# Reshaping a helical minibinder against a PIN domain

The target is a PIN domain-containing protein from an unclassified Candidatus Omnitrophota bacterium, and the sequence used may be just one domain of it.

Target sequence: MENIAVIDAGPLIALFDKSDTYHQKVKHRLEEYRKDVHGRLITTWPIITEVTYILEAHVHLEAQLDFLKWIILGGLEMFDLTREHLSRIIELQKKYSSLPMDFADATLLIGAEALDTTKVFSLDKDFSIYRMLGKRHMENLMKE

Starting minibinder, 89 residues: MKKKKMTKKERKKEEELEELEEIIEILEDAEDQLEEILKFLEEQEEKNKGNEGISEEIREAIKNVESFLKIVNKELIAYLKMEQEVEEQ

Computed backbone of the complex, before any changes:
């Protein structure tokens, strides 16, 4: 009933960098998602750390602050990991070691599993390769 | 529009995808079996935690299963990438 999607660093960076090739596409897809189904966007703190680092380093500090302000205003929710999730992260990173899967991506998959959603916003093709518990495919909402 | 005849290229693409899906399924089945064996060995390791000799043998079996699982996962990911590339043609 409730529409939940997890969101990766790529779309978030693109949203807050007007010069990004994907800026307009991401903006449109997120507007659709919120408008059509009043969808919730969830991410994890490792993803936020990645976004804030990239925005400050490669865009400018104001982009990072705008991102943080957007979160304060309710743009994004966080799924909080606990120590109990580390075993699953180890499993995922071992399974996908040849790609590889980074820690932030693993935390996002954990969040999707915990929230029982297969929906993701990502610019990374690897999300079509990852399998959730039960061999479930992720549905990438950035694809057509 | 969807029912129009397929070109030779489109037919060959579908055949490639079917072949890749078969291999992927075999690898996923192998992965499932190895994961079940690993889970069993981990349970046996816990049950034998006071017995150094048995625990060491179980730990070696775990290492061997993990090595096989790594190979299967590497192959599975390679075939998933091939499938993705063919789909994008």
């Amino acid at each position: 009933m409730e529409n939940i999607a997890v969101i990766d660093a790529g779309p978030l960076i693109a949203l807050f960098d007007k010069s990004d090739t994907y800026h307009q596409k991401v903006k449109h897809r997120l507007e659709e998602y919120r408008k059509d189904v009043h969808g919730r966007l969830i991410t994890t703190w490792p993803i936020i750390t990645e976004v804030t680092y990239i925005l400050e380093a490669h865009v400018h500090l104001e982009a990072q602050l705008d991102f943080l302000k957007w979160i304060i205003l309710g743009g994004l929710e966080m799924f909080d990991l606990t120590r109990e999730h580390l075993s699953r992260i180890i499993e995922l990173q071992k399974k996908y070691s040849s790609l590889p899967m980074d820690f932030a991506d693993a935390t996002l998959l954990i969040g999707a599993e915990a929230l029982d959603t297969t929906k993701v916003f990502s610019l990374d093709k690897d999300f079509s390769i990852y399998r959730m518990l039960g061999k479930r495919h992720m549905e990438n909402l950035m694809k057509e | 529009m969807k029912k129009k005849k397929m070109t030779k290229k489109e037919r060959k693409k579908e055949e490639e995808l079917e072949e890749l899906e078969e291999i992927i399924e075999i690898l996923e089945d192998a992965e499932d079996q190895l994961e079940e064996i690993l889970k069993f060995l981990e349970e046996q390791e816990e049950k034998n935690k006071g017995n150094e000799g048995i625990s060491e043998e179980i730990r070696e079996a775990i290492k061997n299963v993990e090595s096989f699982l790594k190979i299967v996962n590497k192959e599975l990911i390679a075939y998933l990438k091939m499938e993705q590339e063919v789909e994008e043609q």

The site spans the target's Glu91 to Leu99 and Lys125 to Lys143, in helices and loops rich in basic side chains. The starting binder approaches it with Glu31 and Asp32 on helix 1, and Asn73, Ile77, Leu80, Lys81, Gln84 and Glu88 on helix 2. All structures and outcomes here are computational predictions of the interface, not measurements. Each mutant is compared with the parent sequence, meaning the best design up to that point.

## Mutant 1

The p.Met82Lys variant is set against the parent sequence, and its predicted binding is far inferior. Met82, on binder helix 2, has no lasting contact with the target, yet the mutant cannot be placed reliably. Contacts do not explain the loss.

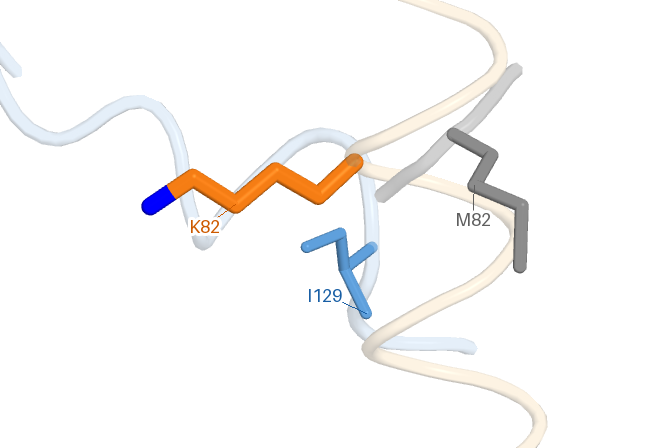
p.Met82Lys overlaid on the parent pose near target Ile129, with the old side chain gray, the new one orange and target residues blue. Dashes in these pictures mark polar contacts in a single prediction; the text goes by what most predictions agree on, which may be fewer bonds.

## Mutant 2

Logged p.Glu28Tyr + p.Asp32Asn + p.Glu66Gln + p.Lys81Met. Predicted affinity: much worsened. In the parent, Asp32 forms a salt bridge with target Lys135, Glu28 and Glu66 skim basic residues, and Lys81 rests on target Leu99 and Ile129. No dependable complex emerges. Removing acids opposite a basic surface may be costly, but no replacement is isolated.

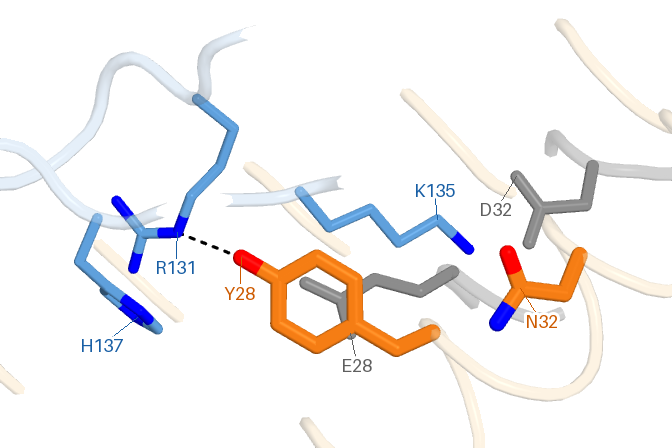
p.Glu28Tyr and p.Asp32Asn beside target Arg131, Lys135 and His137.

## Mutant 3

The p.Lys39Arg variant is modelled to associate about as readily as the parent. Neither side chain at this helix 1 position keeps contact with the target, and the charge is conserved. Lys39 stays.

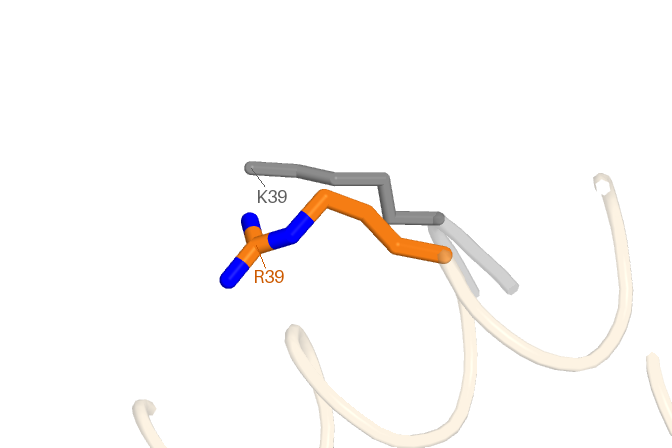
p.Lys39Arg, with no target residue near enough to draw.

## Mutant 4

Computed p.Ile77Asn against the parent; the outcome is negative for binding. Ile77 sits against target Tyr96 and Leu99, and with asparagine the binding mode becomes uncertain. A polar amide probably makes a poor cover for this hydrophobic patch.

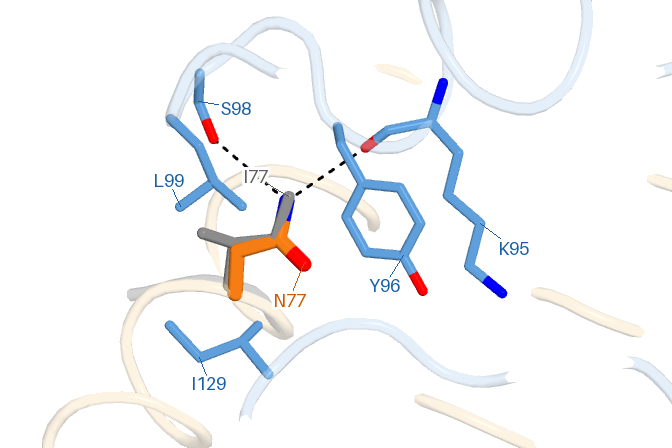
p.Ile77Asn among target Lys95, Tyr96, Ser98, Leu99 and Ile129.

## Mutant 5

The p.Glu66Arg + p.Lys74Arg + p.Leu80Pro + p.Lys81Leu combination sharply reduces predicted affinity. Glu66 and Lys74 only graze target Lys94 and Ser98, respectively, while Leu80 and Lys81 both lean on target Ile129. The mutant finds no reliable placement. Proline, which lacks the backbone NH a helix needs, is a plausible but unproven cause.

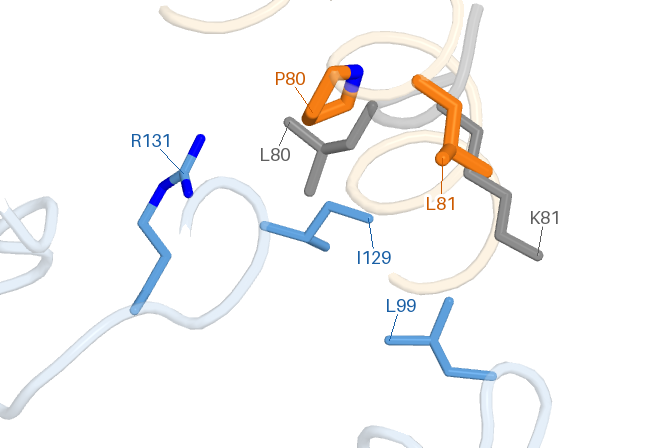
p.Leu80Pro and p.Lys81Leu facing target Leu99, Ile129 and Arg131.

## Mutant 6

Set against the parent, p.Gln84Arg shows far inferior predicted binding. Gln84 hydrogen-bonds to target Ser128 and the backbone of Lys125. With arginine, no convincing complex forms, perhaps because a long, positive side chain fits badly so near target Lys125.

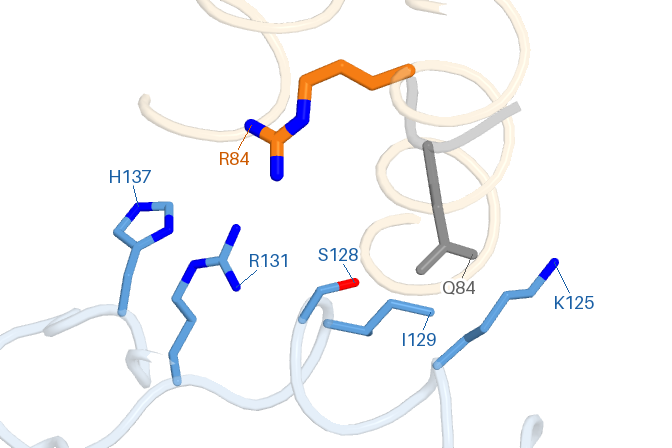
p.Gln84Arg overlaid on the parent pose, near target Lys125, Ser128, Ile129 and Arg131.

## Mutant 7

Logged p.Asn73Glu. Predicted affinity: worsened. Like asparagine, glutamate lies against target Lys95, and it forms no salt bridge there. Binder Ile77 and Leu80 gain contacts with target Lys95 and Arg131, respectively, so the contacts do not account for the decline. Placing an acid beside a lysine does not guarantee an ion pair.

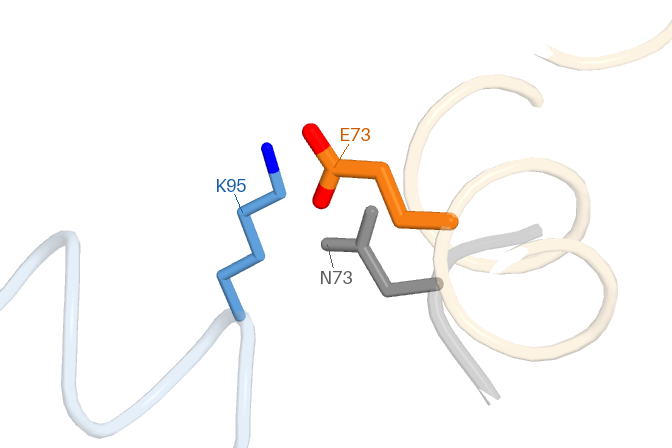
p.Asn73Glu next to target Lys95.

## Mutant 8

The p.Glu31Ala + p.Asp32Ser + p.Ile77Thr + p.Lys81Leu variant is expected to associate less readily than the parent, and its orientation is unresolved. It removes the acids that bridge to target Lys95 and Lys135, and alters both residues covering target Leu99. Lost charge pairing or a more polar position 77 could each contribute.

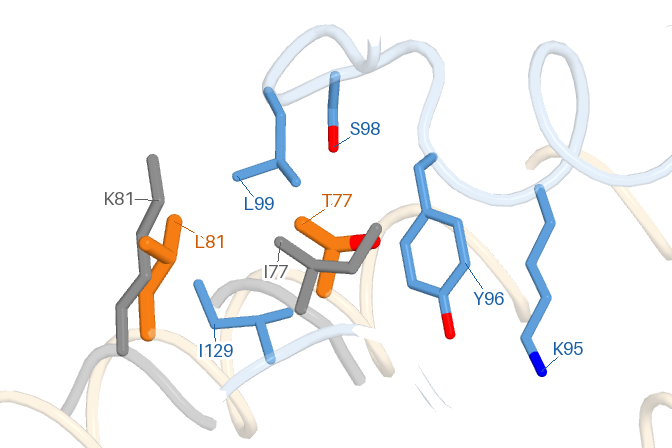
p.Ile77Thr and p.Lys81Leu near target Tyr96, Leu99 and Ile129.

## Mutant 9

Computed p.Lys81Glu against the parent; the result is negative for binding. Lys81 meets target Leu99 and Ile129, presumably through its hydrocarbon stem, while the mutant has no trustworthy placement. Glutamate may bring its charge too close to these nonpolar residues.

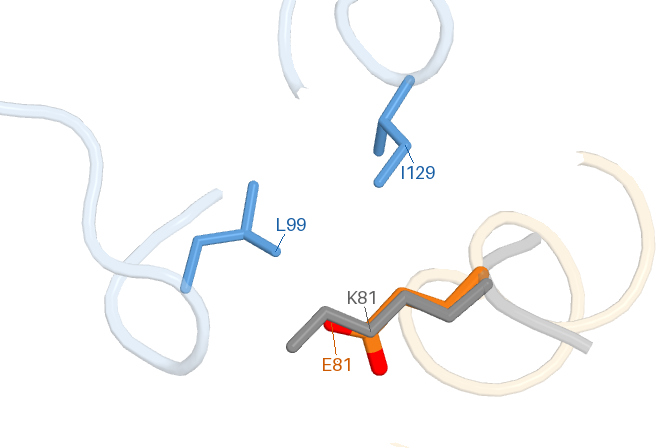
p.Lys81Glu opposite target Leu99 and Ile129.

## Mutant 10

The p.Glu28Phe replacement reduces predicted affinity and leaves the binding mode in doubt. Glu28 only brushes target Arg131 and Lys135, but its charge may still complement them in a way that a neutral ring cannot.

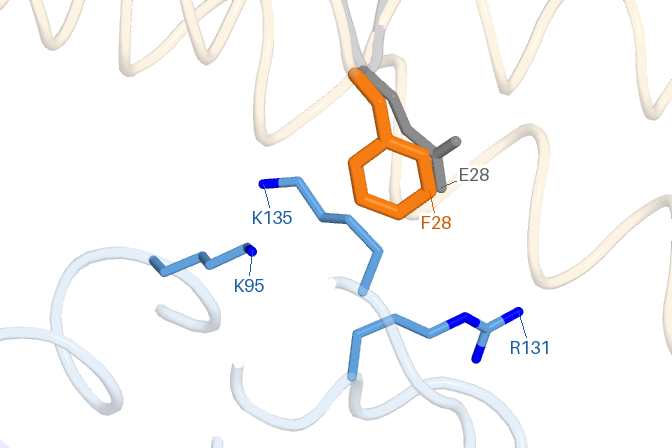
p.Glu28Phe near target Lys95, Arg131 and Lys135.

## Mutant 11

When p.Glu28Leu + p.Glu66Arg + p.Asn73Tyr + p.Lys81Tyr is set against the parent, predicted binding is far inferior, with no settled complex. Aromatic rings replace the residues touching target Lys95, Leu99 and Ile129. Glu28 also loses its charge, and position 66 turns positive near target Lys94. Those charge changes may be enough, so neither tyrosine can be judged separately.

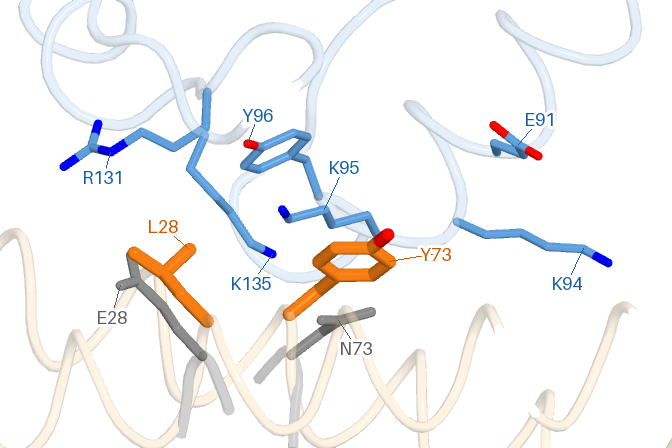
p.Asn73Tyr and p.Glu28Leu overlaid on the parent pose, near target Lys94, Lys95, Arg131 and Lys135.

## Mutant 12

Logged p.Glu31Lys + p.Asp32Gln + p.Gln84Ser + p.Glu88Asp. Predicted affinity: greatly worsened. The acids that pair with target Lys95 and Lys135 become positive or neutral, and both residues reaching target Lys125 become shorter. The model cannot position the mutant with confidence, plausibly because both ends of the interface are disturbed.

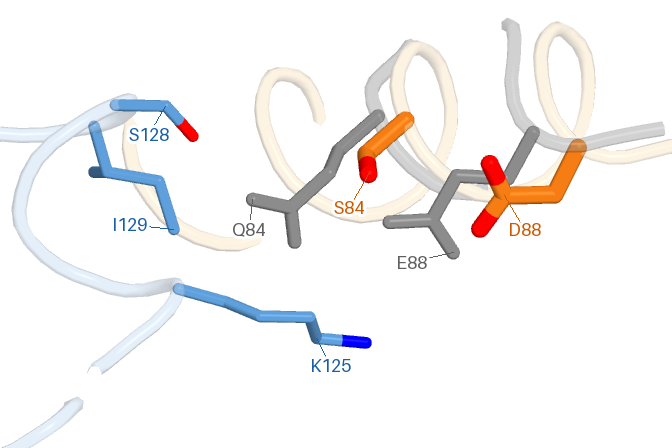
p.Gln84Ser and p.Glu88Asp overlaid on the parent pose, by target Lys125, Ser128 and Ile129.

## Mutant 13

The p.Asn73Asp + p.Gln84Leu variant is predicted to associate far less readily than the parent, and it lacks a credible docking. Leucine cannot make Gln84's hydrogen bonds to target Lys125 and Ser128. Aspartate puts an acid beside target Lys95, as in the weaker mutant 7. Their contributions cannot be separated.

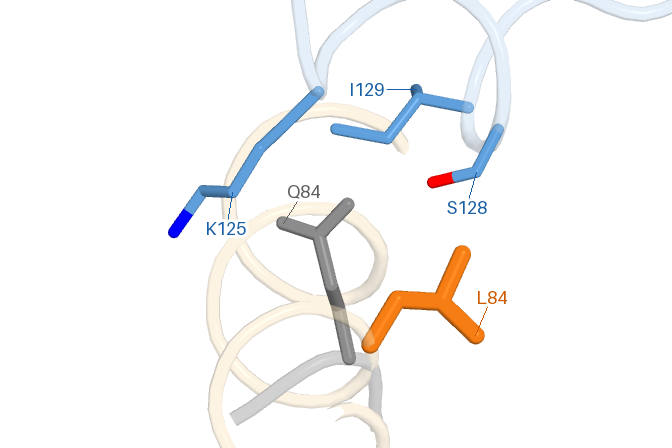
p.Gln84Leu overlaid on the parent pose, by target Lys125, Ser128 and Ile129.

## Mutant 14

Computed p.Asn73Trp against the parent; the outcome is positive for binding. Asparagine touches only target Lys95, whereas tryptophan spreads across Lys94 and Lys95. Lysines have long hydrocarbon stems, and the broad indole ring probably covers them better than a small polar group does. This mutant becomes the parent sequence.

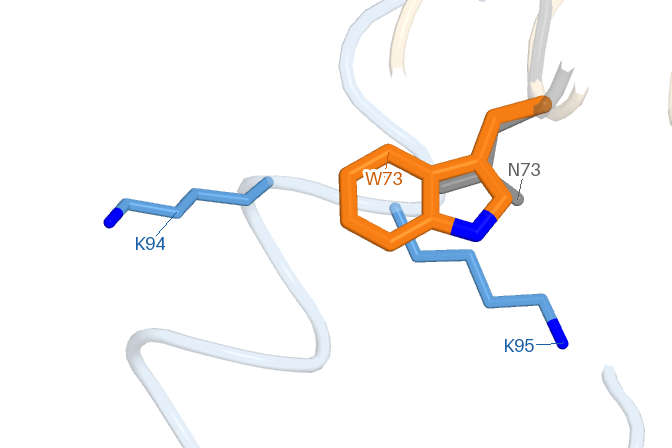
p.Asn73Trp against target Lys94 and Lys95.

## Mutant 15

The p.Ile77Val + p.Leu80Tyr pair enhances predicted affinity. Valine, smaller but still hydrophobic, preserves the contacts with target Tyr96 and Leu99. Tyrosine keeps Leu80's contact with target Ile129 and extends to Arg131, which also gains a salt bridge from binder Glu83. Engaging Arg131 may explain the gain, although neither replacement is tested alone. Both enter the parent sequence.

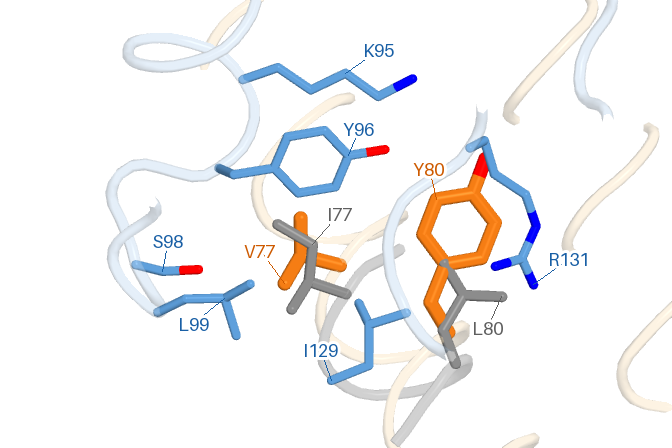
p.Ile77Val and p.Leu80Tyr facing target Tyr96, Leu99, Ile129 and Arg131.

## Mutant 16

The p.Lys81Ala variant is set against the parent, and its predicted binding is essentially indistinguishable. Alanine still touches target Ile129 but no longer Leu99. Binder Gln84 trades its Ser128 hydrogen bond and Ile129 contact for packing against Ser128, while Glu88 switches from target Lys125 to Lys143. The lysine appears dispensable here, but the parent is unchanged.

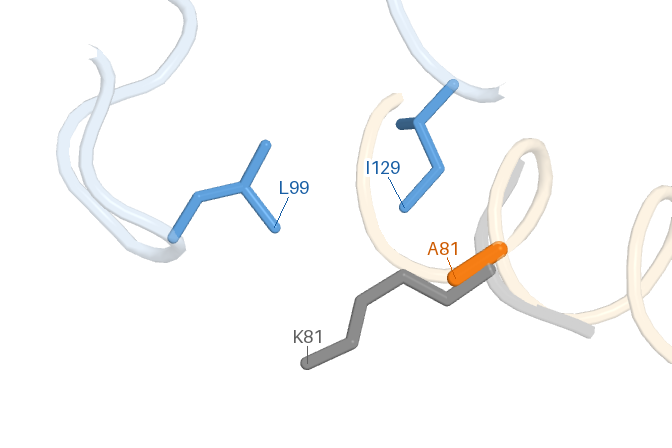
p.Lys81Ala beside target Leu99 and Ile129.

## Mutant 17

Logged p.Glu31His + p.Trp73Gln + p.Glu83Leu + p.Glu88Gln. Predicted affinity: worsened. Salt bridges to target Lys95, Lys135, Arg131 and Lys125 give way to glancing contacts at most. Gln73 retains target Lys95 but misses Lys94. Lost charge pairing and lost ring coverage probably both matter, in unknown shares.

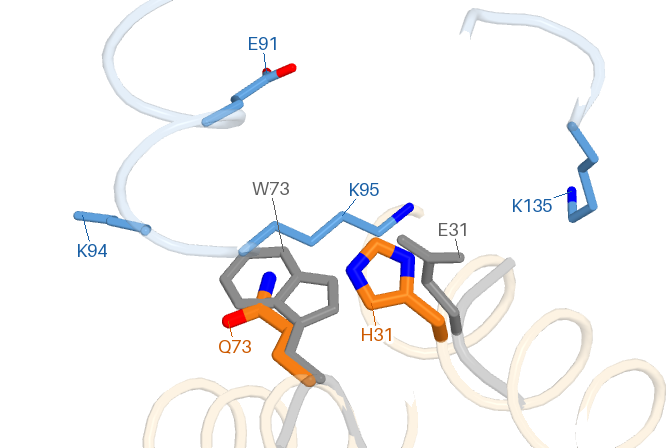
p.Trp73Gln and p.Glu31His near target Glu91, Lys94, Lys95 and Lys135.

## Mutant 18

The p.Glu35Leu + p.Glu45Leu + p.Lys81Ala + p.Gln84Leu variant is modelled to associate more readily than the parent. On helix 1, Leu35 now grazes target Glu91, while position 45 remains out of contact. Ala81 only skims target Ile129. Leu84 gives up glutamine's hydrogen bonds and Ile129 contact to rest against Ser128, and Glu88 adds a salt bridge to target Lys143.

Since p.Lys81Ala alone is neutral, the gain probably involves the other replacements, though none is isolated. Leu84 also appears in the far weaker mutant 13, so its effect may depend on the surrounding sequence. All four replacements are kept.

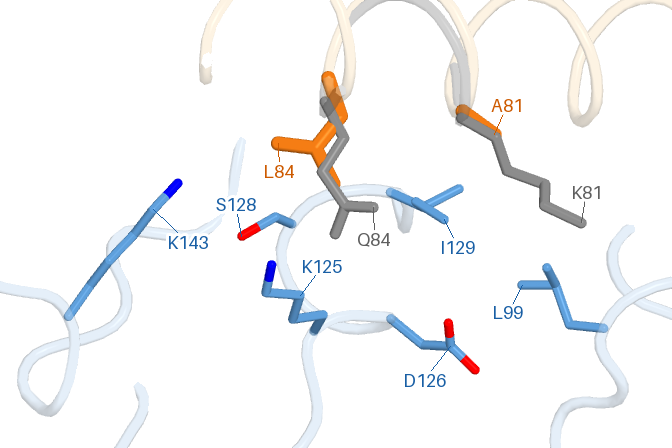
p.Gln84Leu and p.Lys81Ala near target Leu99, Lys125, Ser128, Ile129 and Lys143.

## The resulting design

Mutant 18 is the best overall, with a confidently modelled interface and far better predicted binding than the start. It carries p.Glu35Leu + p.Glu45Leu + p.Asn73Trp + p.Ile77Val + p.Leu80Tyr + p.Lys81Ala + p.Gln84Leu.

Final sequence: MKKKKMTKKERKKEEELEELEEIIEILEDAEDQLLEILKFLEEQLEKNKGNEGISEEIREAIKNVESFLKIVWKELVAYYAMELEVEEQ

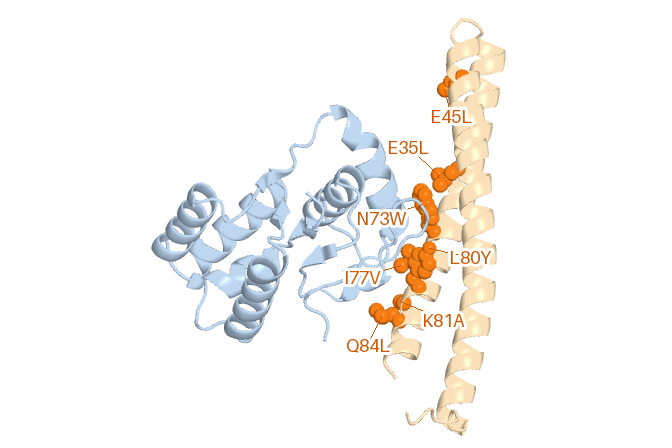
The final complex, with the target pale blue, the binder pale orange and side chains that differ from the start as orange spheres.

## What this target wants

The predictions favor a nonpolar and aromatic face on binder helix 2. Position 73 suits a broad ring, with tryptophan covering target Glu91, Lys94 and Lys95. Position 77 suits a branched hydrophobic residue against Tyr96 and Leu99, and tyrosine at 80 spans Ile129 and Arg131. Position 81 can be as small as alanine, and in that setting leucine at 84 fits against Ser128.

Around this face, the models favor acids. Binder Glu31 pairs with target Lys95 and Lys135, Asp32 with Lys135, Glu83 with Arg131, and Glu88 with Lys125 and Lys143. Glu28 lies against Lys135.

The predictions disfavor glutamate at 73 or 81, asparagine at 77, phenylalanine at 28, arginine at 84 and, for reasons the contacts leave unexplained, lysine at 82. Combinations that strip the salt-bridging acids or put proline into helix 2 are also best avoided.